A single tyrosine, on a helix of an ArsR family transcriptional regulator from Bacillaceae, stood where both helices of a 64-residue minibinder met their target. Let's begin with the two partners.

Our target: MTQDVCDVTCINEEKVNHVKHELNKQSIDTVIGLYKLLADRNRLQIASALLVEQELCVCDLANIIGATTATTSHHLRKLHKVGIATFRKEGKLVYYSLSDEHNMKQVITQGFLHGKEESVHVI

Our starting binder: SRFANGLSEGDYAMLRRFLTFMYRRAVRRGNRQMARIALLMIIMHYYMYAEAAAADDDDDDDDD

Here is the predicted structure of the unmutated complex.
């Protein structure tokens, strides 16, 4: 029986179980997958370039990172698939930018919502 | 050319800045779910960097 009253050593079982539920394996796998995807030199350079410039076409990104357009497009597709990057087409040019919350939210919701129900504050 | 996983210290610093951007944007926009994910990635980042730095210093922790 715990008689502790939140004295830095107190373990709140209800909060712990709540967090475990929200972090279930699927959610943790999502965090790990996103991190590993960004822990690649080319993808990181692309993502960082898109922090500096709000959007860039594929050719400019290829020039910035010193890769072929095919390699650059490959990385951009990976970033898009996980919701980090998005694109728009203007004529025959494709411009990439960092996704706003809408796209990232969709990816996280799909991987996360199977365990969701509580959600709000503690997450 | 730096750590066993092929990332340099500069790469880790760049990743930290990007993850911090993701976190700050999510907080600013009130996206608590994204902020939580970004925060977890930042936490994981510090552990991954510490692990990479430790492995570079201690070279016999690996089995096949």
């Amino acid at each position: 029986m715990t008689q502790d009253v939140c004295d830095v050593t107190c373990i709140n079982e209800e909060k712990v179980n709540h967090v475990k539920h929200e972090l279930n394996k699927q959610s943790i796998d999502t965090v790990i997958g996103l991190y590993k995807l960004l822990a690649d030199r080319n993808r990181l350079q692309i993502a960082s370039a898109l922090l500096v410039e709000q959007e860039l076409c594929v050719c400019d990104l290829a020039n910035i990172i010193g890769a072929t357009t095919a390699t650059t497009s490959h990385h951009l597709r990976k970033l898009h698939k996980v919701g980090i990057a998005t694109f728009r087409k203007e004529g025959k040019l494709v411009y990439y930018s960092l996704s706003d919350e809408h796209n990232m939210k969709q990816v996280i919701t799909q991987g996360f919502l199977h365990g969701k129900e509580e959600s709000v504050h503690v997450i | 050319s730096r750590f066993a996983n092929g990332l340099s210290e500069g790469d880790y610093a760049m990743l930290r800045r990007f993850l911090t951007f993701m976190y700050r944007r999510a907080v600013r926009r009130g996206n608590r779910q994204m902020a939580r994910i970004a925060l977890l990635m930042i936490i994981m980042h510090y552990y991954m960097y510490a692990e990479a730095a430790a492995a570079d210093d201690d070279d016999d922790d690996d089995d096949d």

Every structure and every effect on binding here was a computer prediction, not a measurement.

That tyrosine, the target's Tyr35, bordered a nonpolar surface running through Leu38, Leu44, Leu51 and Leu98, with charged Arg41 and Glu101 at the margins. Each mutant was made from the best binder so far, which we'll call the working design.

## Mutant 1: M14I

M14I was predicted to render the binder less potent than the starting design. In the binder's first helix, Met14 had rested against the target's Leu44 and Ser48; with isoleucine, no reliable binding pose emerged. A shorter side chain, branched near the backbone, probably couldn't match methionine's flexible reach.

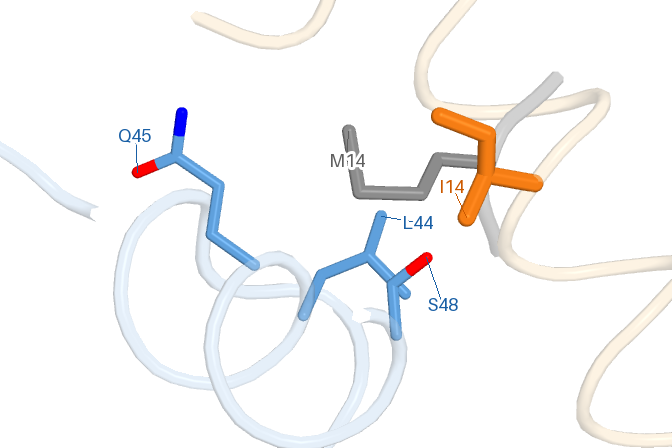
Here is M14I by the target's Leu44, Gln45 and Ser48, with the old side chain gray, the new one orange and target residues blue. Here and below, any dashes link polar atoms that lie close in one sampled model; the text counts only contacts that most of the models share.

## Mutant 2: F21R+H45N

With F21R+H45N, affinity was expected to fall. The binder's Phe21 had covered the target's Leu51 and Leu98, while its His45, in the second helix, lay against the target's Tyr35 and hydrogen-bonded to it. The mutant's placement was uncertain. Putting a charge among leucines or shortening the tyrosine's partner could each have been responsible.

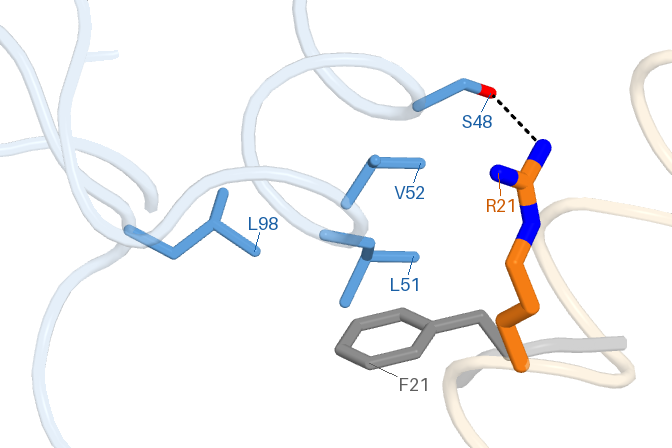
F21R is shown with the target's Ser48, Leu51, Val52 and Leu98.

## Mutant 3: R29F

The modelled interface of R29F was likely about as good as the working design's. The binder's Phe29 leaned on the target's Glu101 as Arg29 had, and its Arg25 gained contact with the target's Asp100. A positive charge at position 29 seemed dispensable here, but the ring offered no clear advantage and wasn't kept.

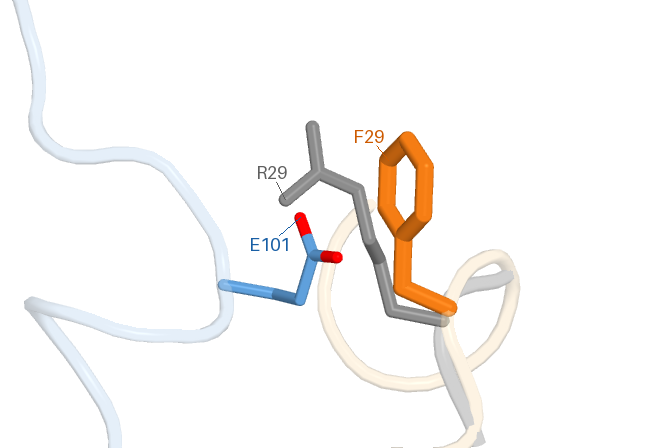
R29F appears beside the target's Glu101, with the old binder laid onto the new pose.

## Mutant 4: A26I

Relative to the working design, A26I made a poorer predicted binder. The binder's Ala26 had only grazed the target's Glu101, and the isoleucine version couldn't be placed with confidence. So faint a contact explained little, though there may have been no room for a larger side chain.

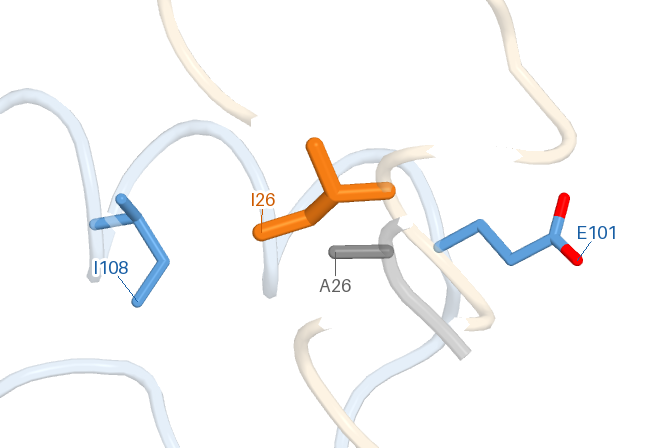
We see A26I with the target's Glu101 and Ile108.

## Mutant 5: L15W+N31W

L15W+N31W was predicted to leave the binder far less potent. Its Leu15 had nestled among the target's Tyr35, Leu38, Ala39 and Leu44, while its loop residue Asn31 brushed the target's Glu101 and Lys105. No convincing complex remained. Tryptophan plausibly overfilled the leucine's niche, although the loop mutation may have contributed.

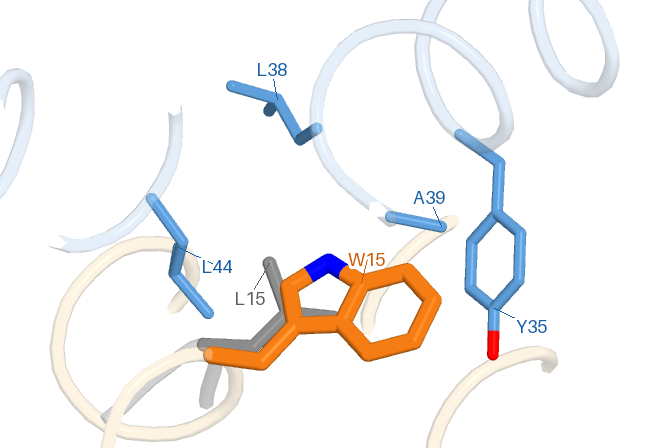
L15W is drawn among the target's Tyr35, Leu38, Ala39 and Leu44.

## Mutant 6: D11K+F18L+Q33Y

When the binder carried D11K+F18L+Q33Y, its computed affinity fell sharply. Its Asp11 had formed a salt bridge with the target's Arg41, and its Phe18 had sat among the target's Leu38, Ala47, Leu51, Ile84 and Leu98. Its Gln33 had scarcely reached the target's Thr109. The new pose was unreliable. Charge reversal and an underfilled pocket were both reasonable suspects, but we couldn't separate them.

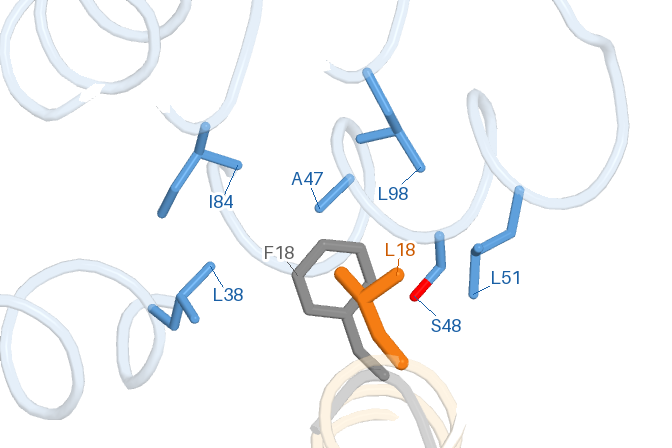
F18L, laid onto the earlier pose, is shown with target residues including Leu38, Ala47, Leu51 and Leu98.

## Mutant 7: I37V

The predicted interface of I37V was likely worse than the working design's. The binder's Ile37 had pressed against the target's Val31, and with valine the binding arrangement became doubtful. Valine is only one carbon smaller, which suggested that this contact depended on isoleucine's full length.

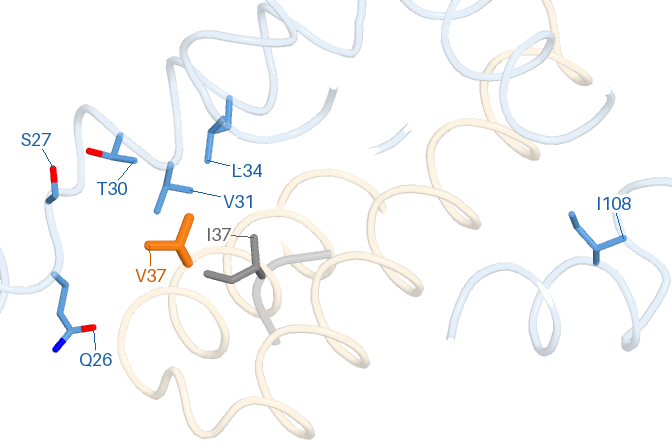
This view shows I37V with target residues including Ser27, Thr30, Val31 and Leu34.

## Mutant 8: D11Y+F21M+M48Y

Compared with the working design, D11Y+F21M+M48Y gave a much poorer predicted binder. It removed the acid paired with the target's Arg41, took away the ring over the target's Leu51 and Leu98, and put a bulky ring where the binder's Met48 had met the target's Tyr35. With no trustworthy pose, we couldn't apportion the blame.

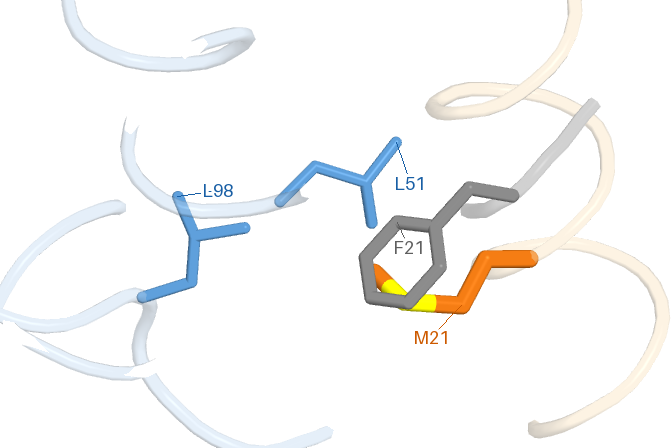
F21M appears with the target's Leu51 and Leu98.

## Mutant 9: R36P+M41R

R36P+M41R was expected to render the binder much less potent. Its Arg36 had hydrogen-bonded to the backbone of the target's Glu22, and its Met41 had lain against the target's Leu34 and Tyr35. The mutant found no credible placement. Proline may have disrupted the second helix, and arginine may have forced a charge into a nonpolar contact.

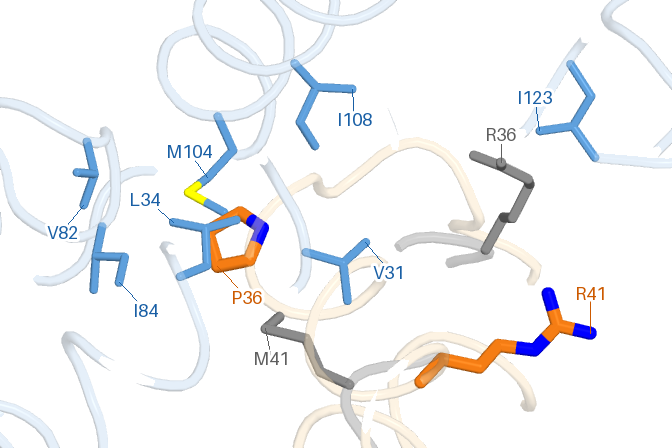
R36P+M41R is laid onto the earlier pose, with target residues including Val31, Leu34, Met104 and Ile108.

## Mutant 10: H45M

With H45M, the binder's predicted affinity fell. Methionine offered neither the ring nor the hydrogen bonding that the binder's His45 had presented to the target's Tyr35, and the pose became uncertain. The earlier asparagine was polar but also lacked a ring, so both results fitted a preference for histidine, though only this one isolated the position.

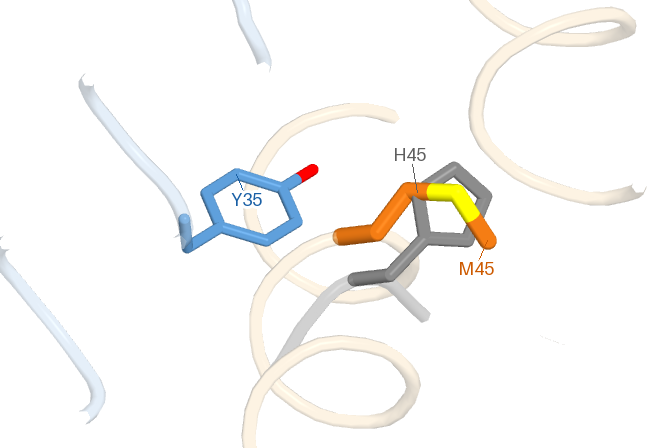
H45M, laid onto the earlier pose, is seen beside the target's Tyr35.

## Mutant 11: R32K

For R32K, the computed interface was likely on a par with the working design's. Neither arginine nor lysine at binder position 32 held a steady target contact, although the binder's Met41 picked up the target's Val31. Keeping the charge away from the interface apparently changed little, and our working design remained the starting sequence.

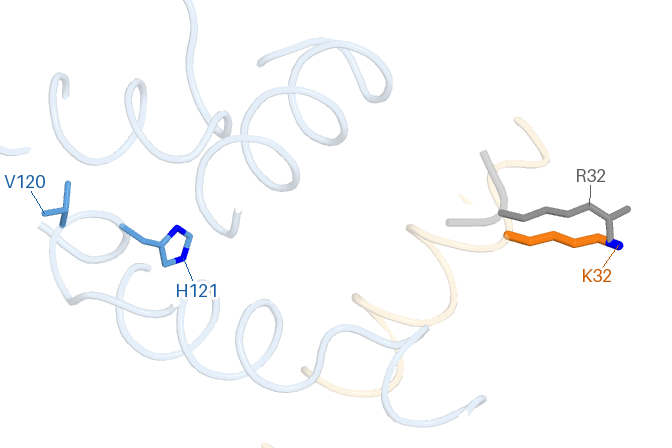
R32K is shown with the target's Val120 and His121.

## Mutant 12: Q33E

Relative to the working design, Q33E made a better predicted binder, and it was carried forward. The binder's Gln33 had skimmed the target's Thr109, whereas Glu33 skimmed the target's Ser27. Those marginal contacts didn't explain the gain.

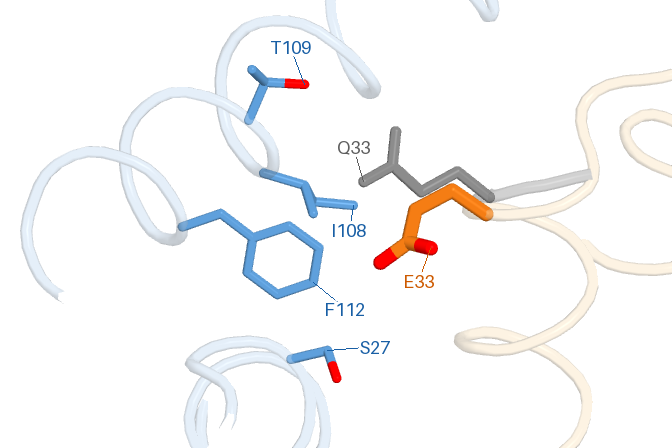
Here is Q33E with the target's Ser27, Ile108, Thr109 and Phe112.

## Mutant 13: G10E+L40G

G10E+L40G was predicted to make the binder more potent, and both mutations joined the working design. Binder position 10 had no stable target contact before or after. Replacing the binder's Leu40 with glycine left only a light touch on the target's Val31, while the binder's Ile37 gained the target's Thr30. Perhaps less bulk let the second helix settle differently, or glutamate steadied the first; neither mutation was tried alone.

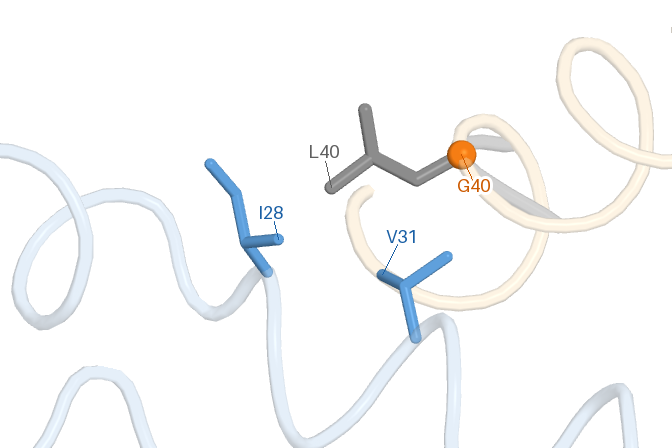
L40G appears with the target's Ile28 and Val31.

## Mutant 14: D11E+F18Y+G40A

With D11E+F18Y+G40A, affinity was expected to drop steeply. These mutations lengthened the acid facing the target's Arg41, added a hydroxyl to the ring among the target's leucines, and placed a methyl near its Val31. No dependable pose resulted, and this mutant alone couldn't tell us which mattered.

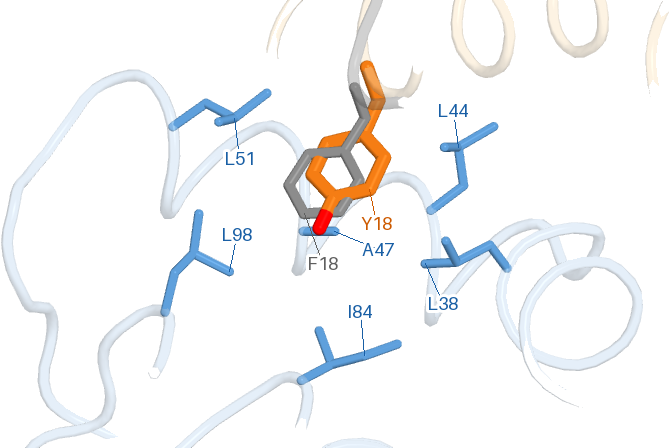
F18Y is drawn with target residues including Leu38, Ala47, Leu51 and Leu98.

## Mutant 15: F18Y

The modelled interface of F18Y alone was likely far worse than the working design's. The binder's Tyr18 still touched the target's Leu38, Ala47, Leu51 and Leu98. The binder even gained a salt bridge from its Arg29 to the target's Glu101, and a contact from its Met34 to the target's Lys105.

So why the loss? Most plausibly, the hydroxyl gave up water to enter a greasy pocket with no hydrogen-bonding partner. That could also have sufficed to sink the previous mutant.

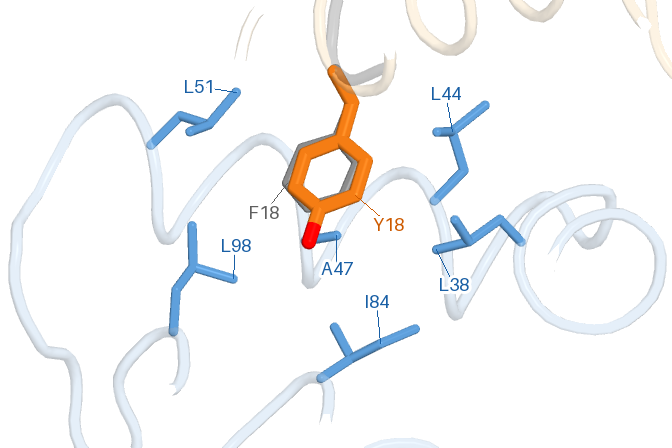
The single mutation F18Y is shown amid the target's Leu38, Leu44, Ala47, Leu51, Ile84 and Leu98.

## Mutant 16: L39S+M44L+M48V

Against the working design, L39S+M44L+M48V gave a better predicted binder, and all three were kept. Binder position 39 still made no steady contact. Like the methionines before them, the binder's Leu44 met the target's Ile32 and Tyr35, and its Val48 met that same tyrosine. Less flexible side chains may have made these contacts at a lower entropic cost, but no single mutation could be credited.

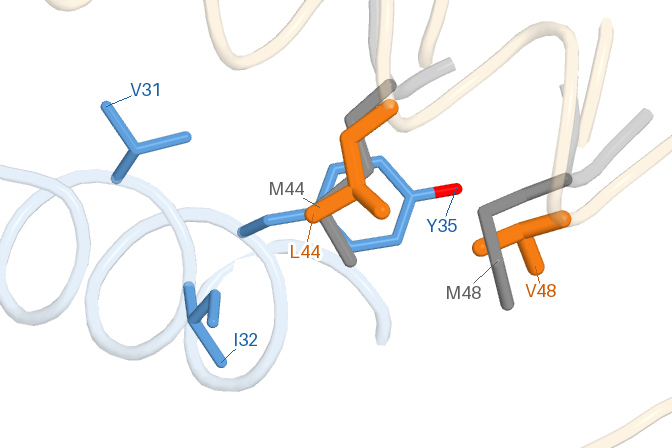
We see M44L+M48V with the target's Val31, Ile32 and Tyr35.

## Mutant 17: D11V+R25T+I37L

D11V+R25T+I37L was computed to render the binder far less potent. Valine couldn't keep the salt bridge to the target's Arg41, and threonine was probably too short for the hydrogen bond from the binder's Arg25 to the target's Ser99 backbone. Leucine reshaped the side chain facing the target's Thr30 and Val31. The pose was left unresolved, as was each mutation's share.

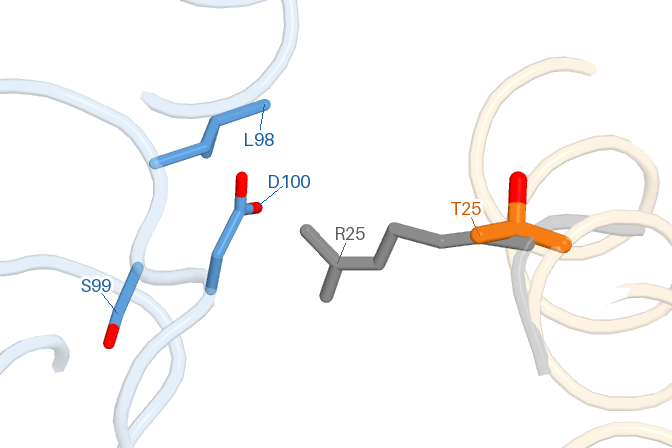
R25T is laid onto the earlier pose beside the target's Leu98, Ser99 and Asp100.

## Mutant 18: E33W

When the binder carried E33W, its predicted affinity rose, and the mutation was kept. Its Glu33 had only brushed the target's Ser27 and Lys105, but Trp33 lay against the target's Lys105, Ile108 and Thr109. The broad ring's added coverage apparently outweighed a lost salt bridge between the binder's Arg29 and the target's Asp100. Tyrosine had appeared here in mutant 6, where its companion mutations could have masked any benefit.

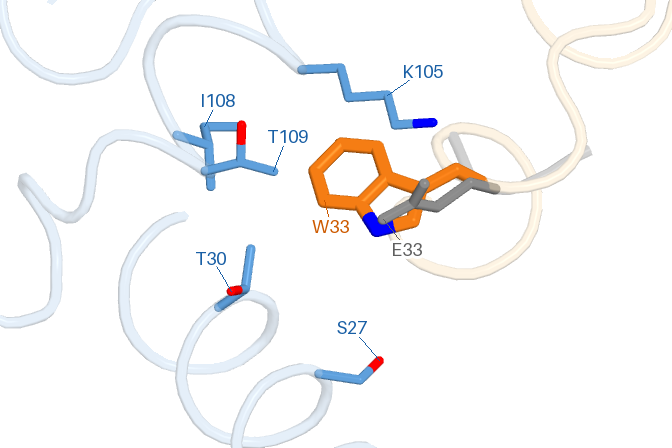
E33W appears with the target's Ser27, Thr30, Lys105, Ile108 and Thr109.

## What the predictions favored

That last mutant was the best overall, predicted to bind far better than the start, from which it differed by G10E+Q33W+L39S+L40G+M44L+M48V.

Our final binder: SRFANGLSEEDYAMLRRFLTFMYRRAVRRGNRWMARIASGMIILHYYVYAEAAAADDDDDDDDD

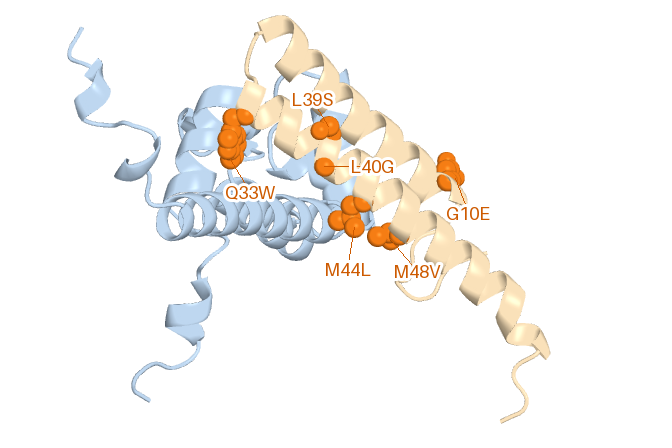
The whole final complex shows the target in pale blue and the binder in pale orange, with side chains that differ from the start as orange spheres.

So what did this target want? On the binder's first helix, the predictions favored a nonpolar face: flexible Met14, Leu15 and Leu19 beside the target's Tyr35, and the rings of Phe18 and Phe21 against the target's leucines. At the margin, the binder's Arg25 reached the target's Ser99 backbone and Glu101. The binder's Asp11 seemed worth retaining, though it was never changed alone and its salt bridge wasn't evident in the final complex.

On the second helix, they favored a broad aromatic at 33, isoleucine at 37, and hydrogen-bonding His45 with nonpolar Met41, Leu44 and Val48 around the target's Tyr35.

They argued most clearly against a hydroxyl on the binder's Phe18, and also against isoleucine at 14 or 26, valine at 37 and methionine at 45. More tentatively, since these came in combinations, they disfavored charges at 21 or 41, extra bulk at 15 and proline within the second helix.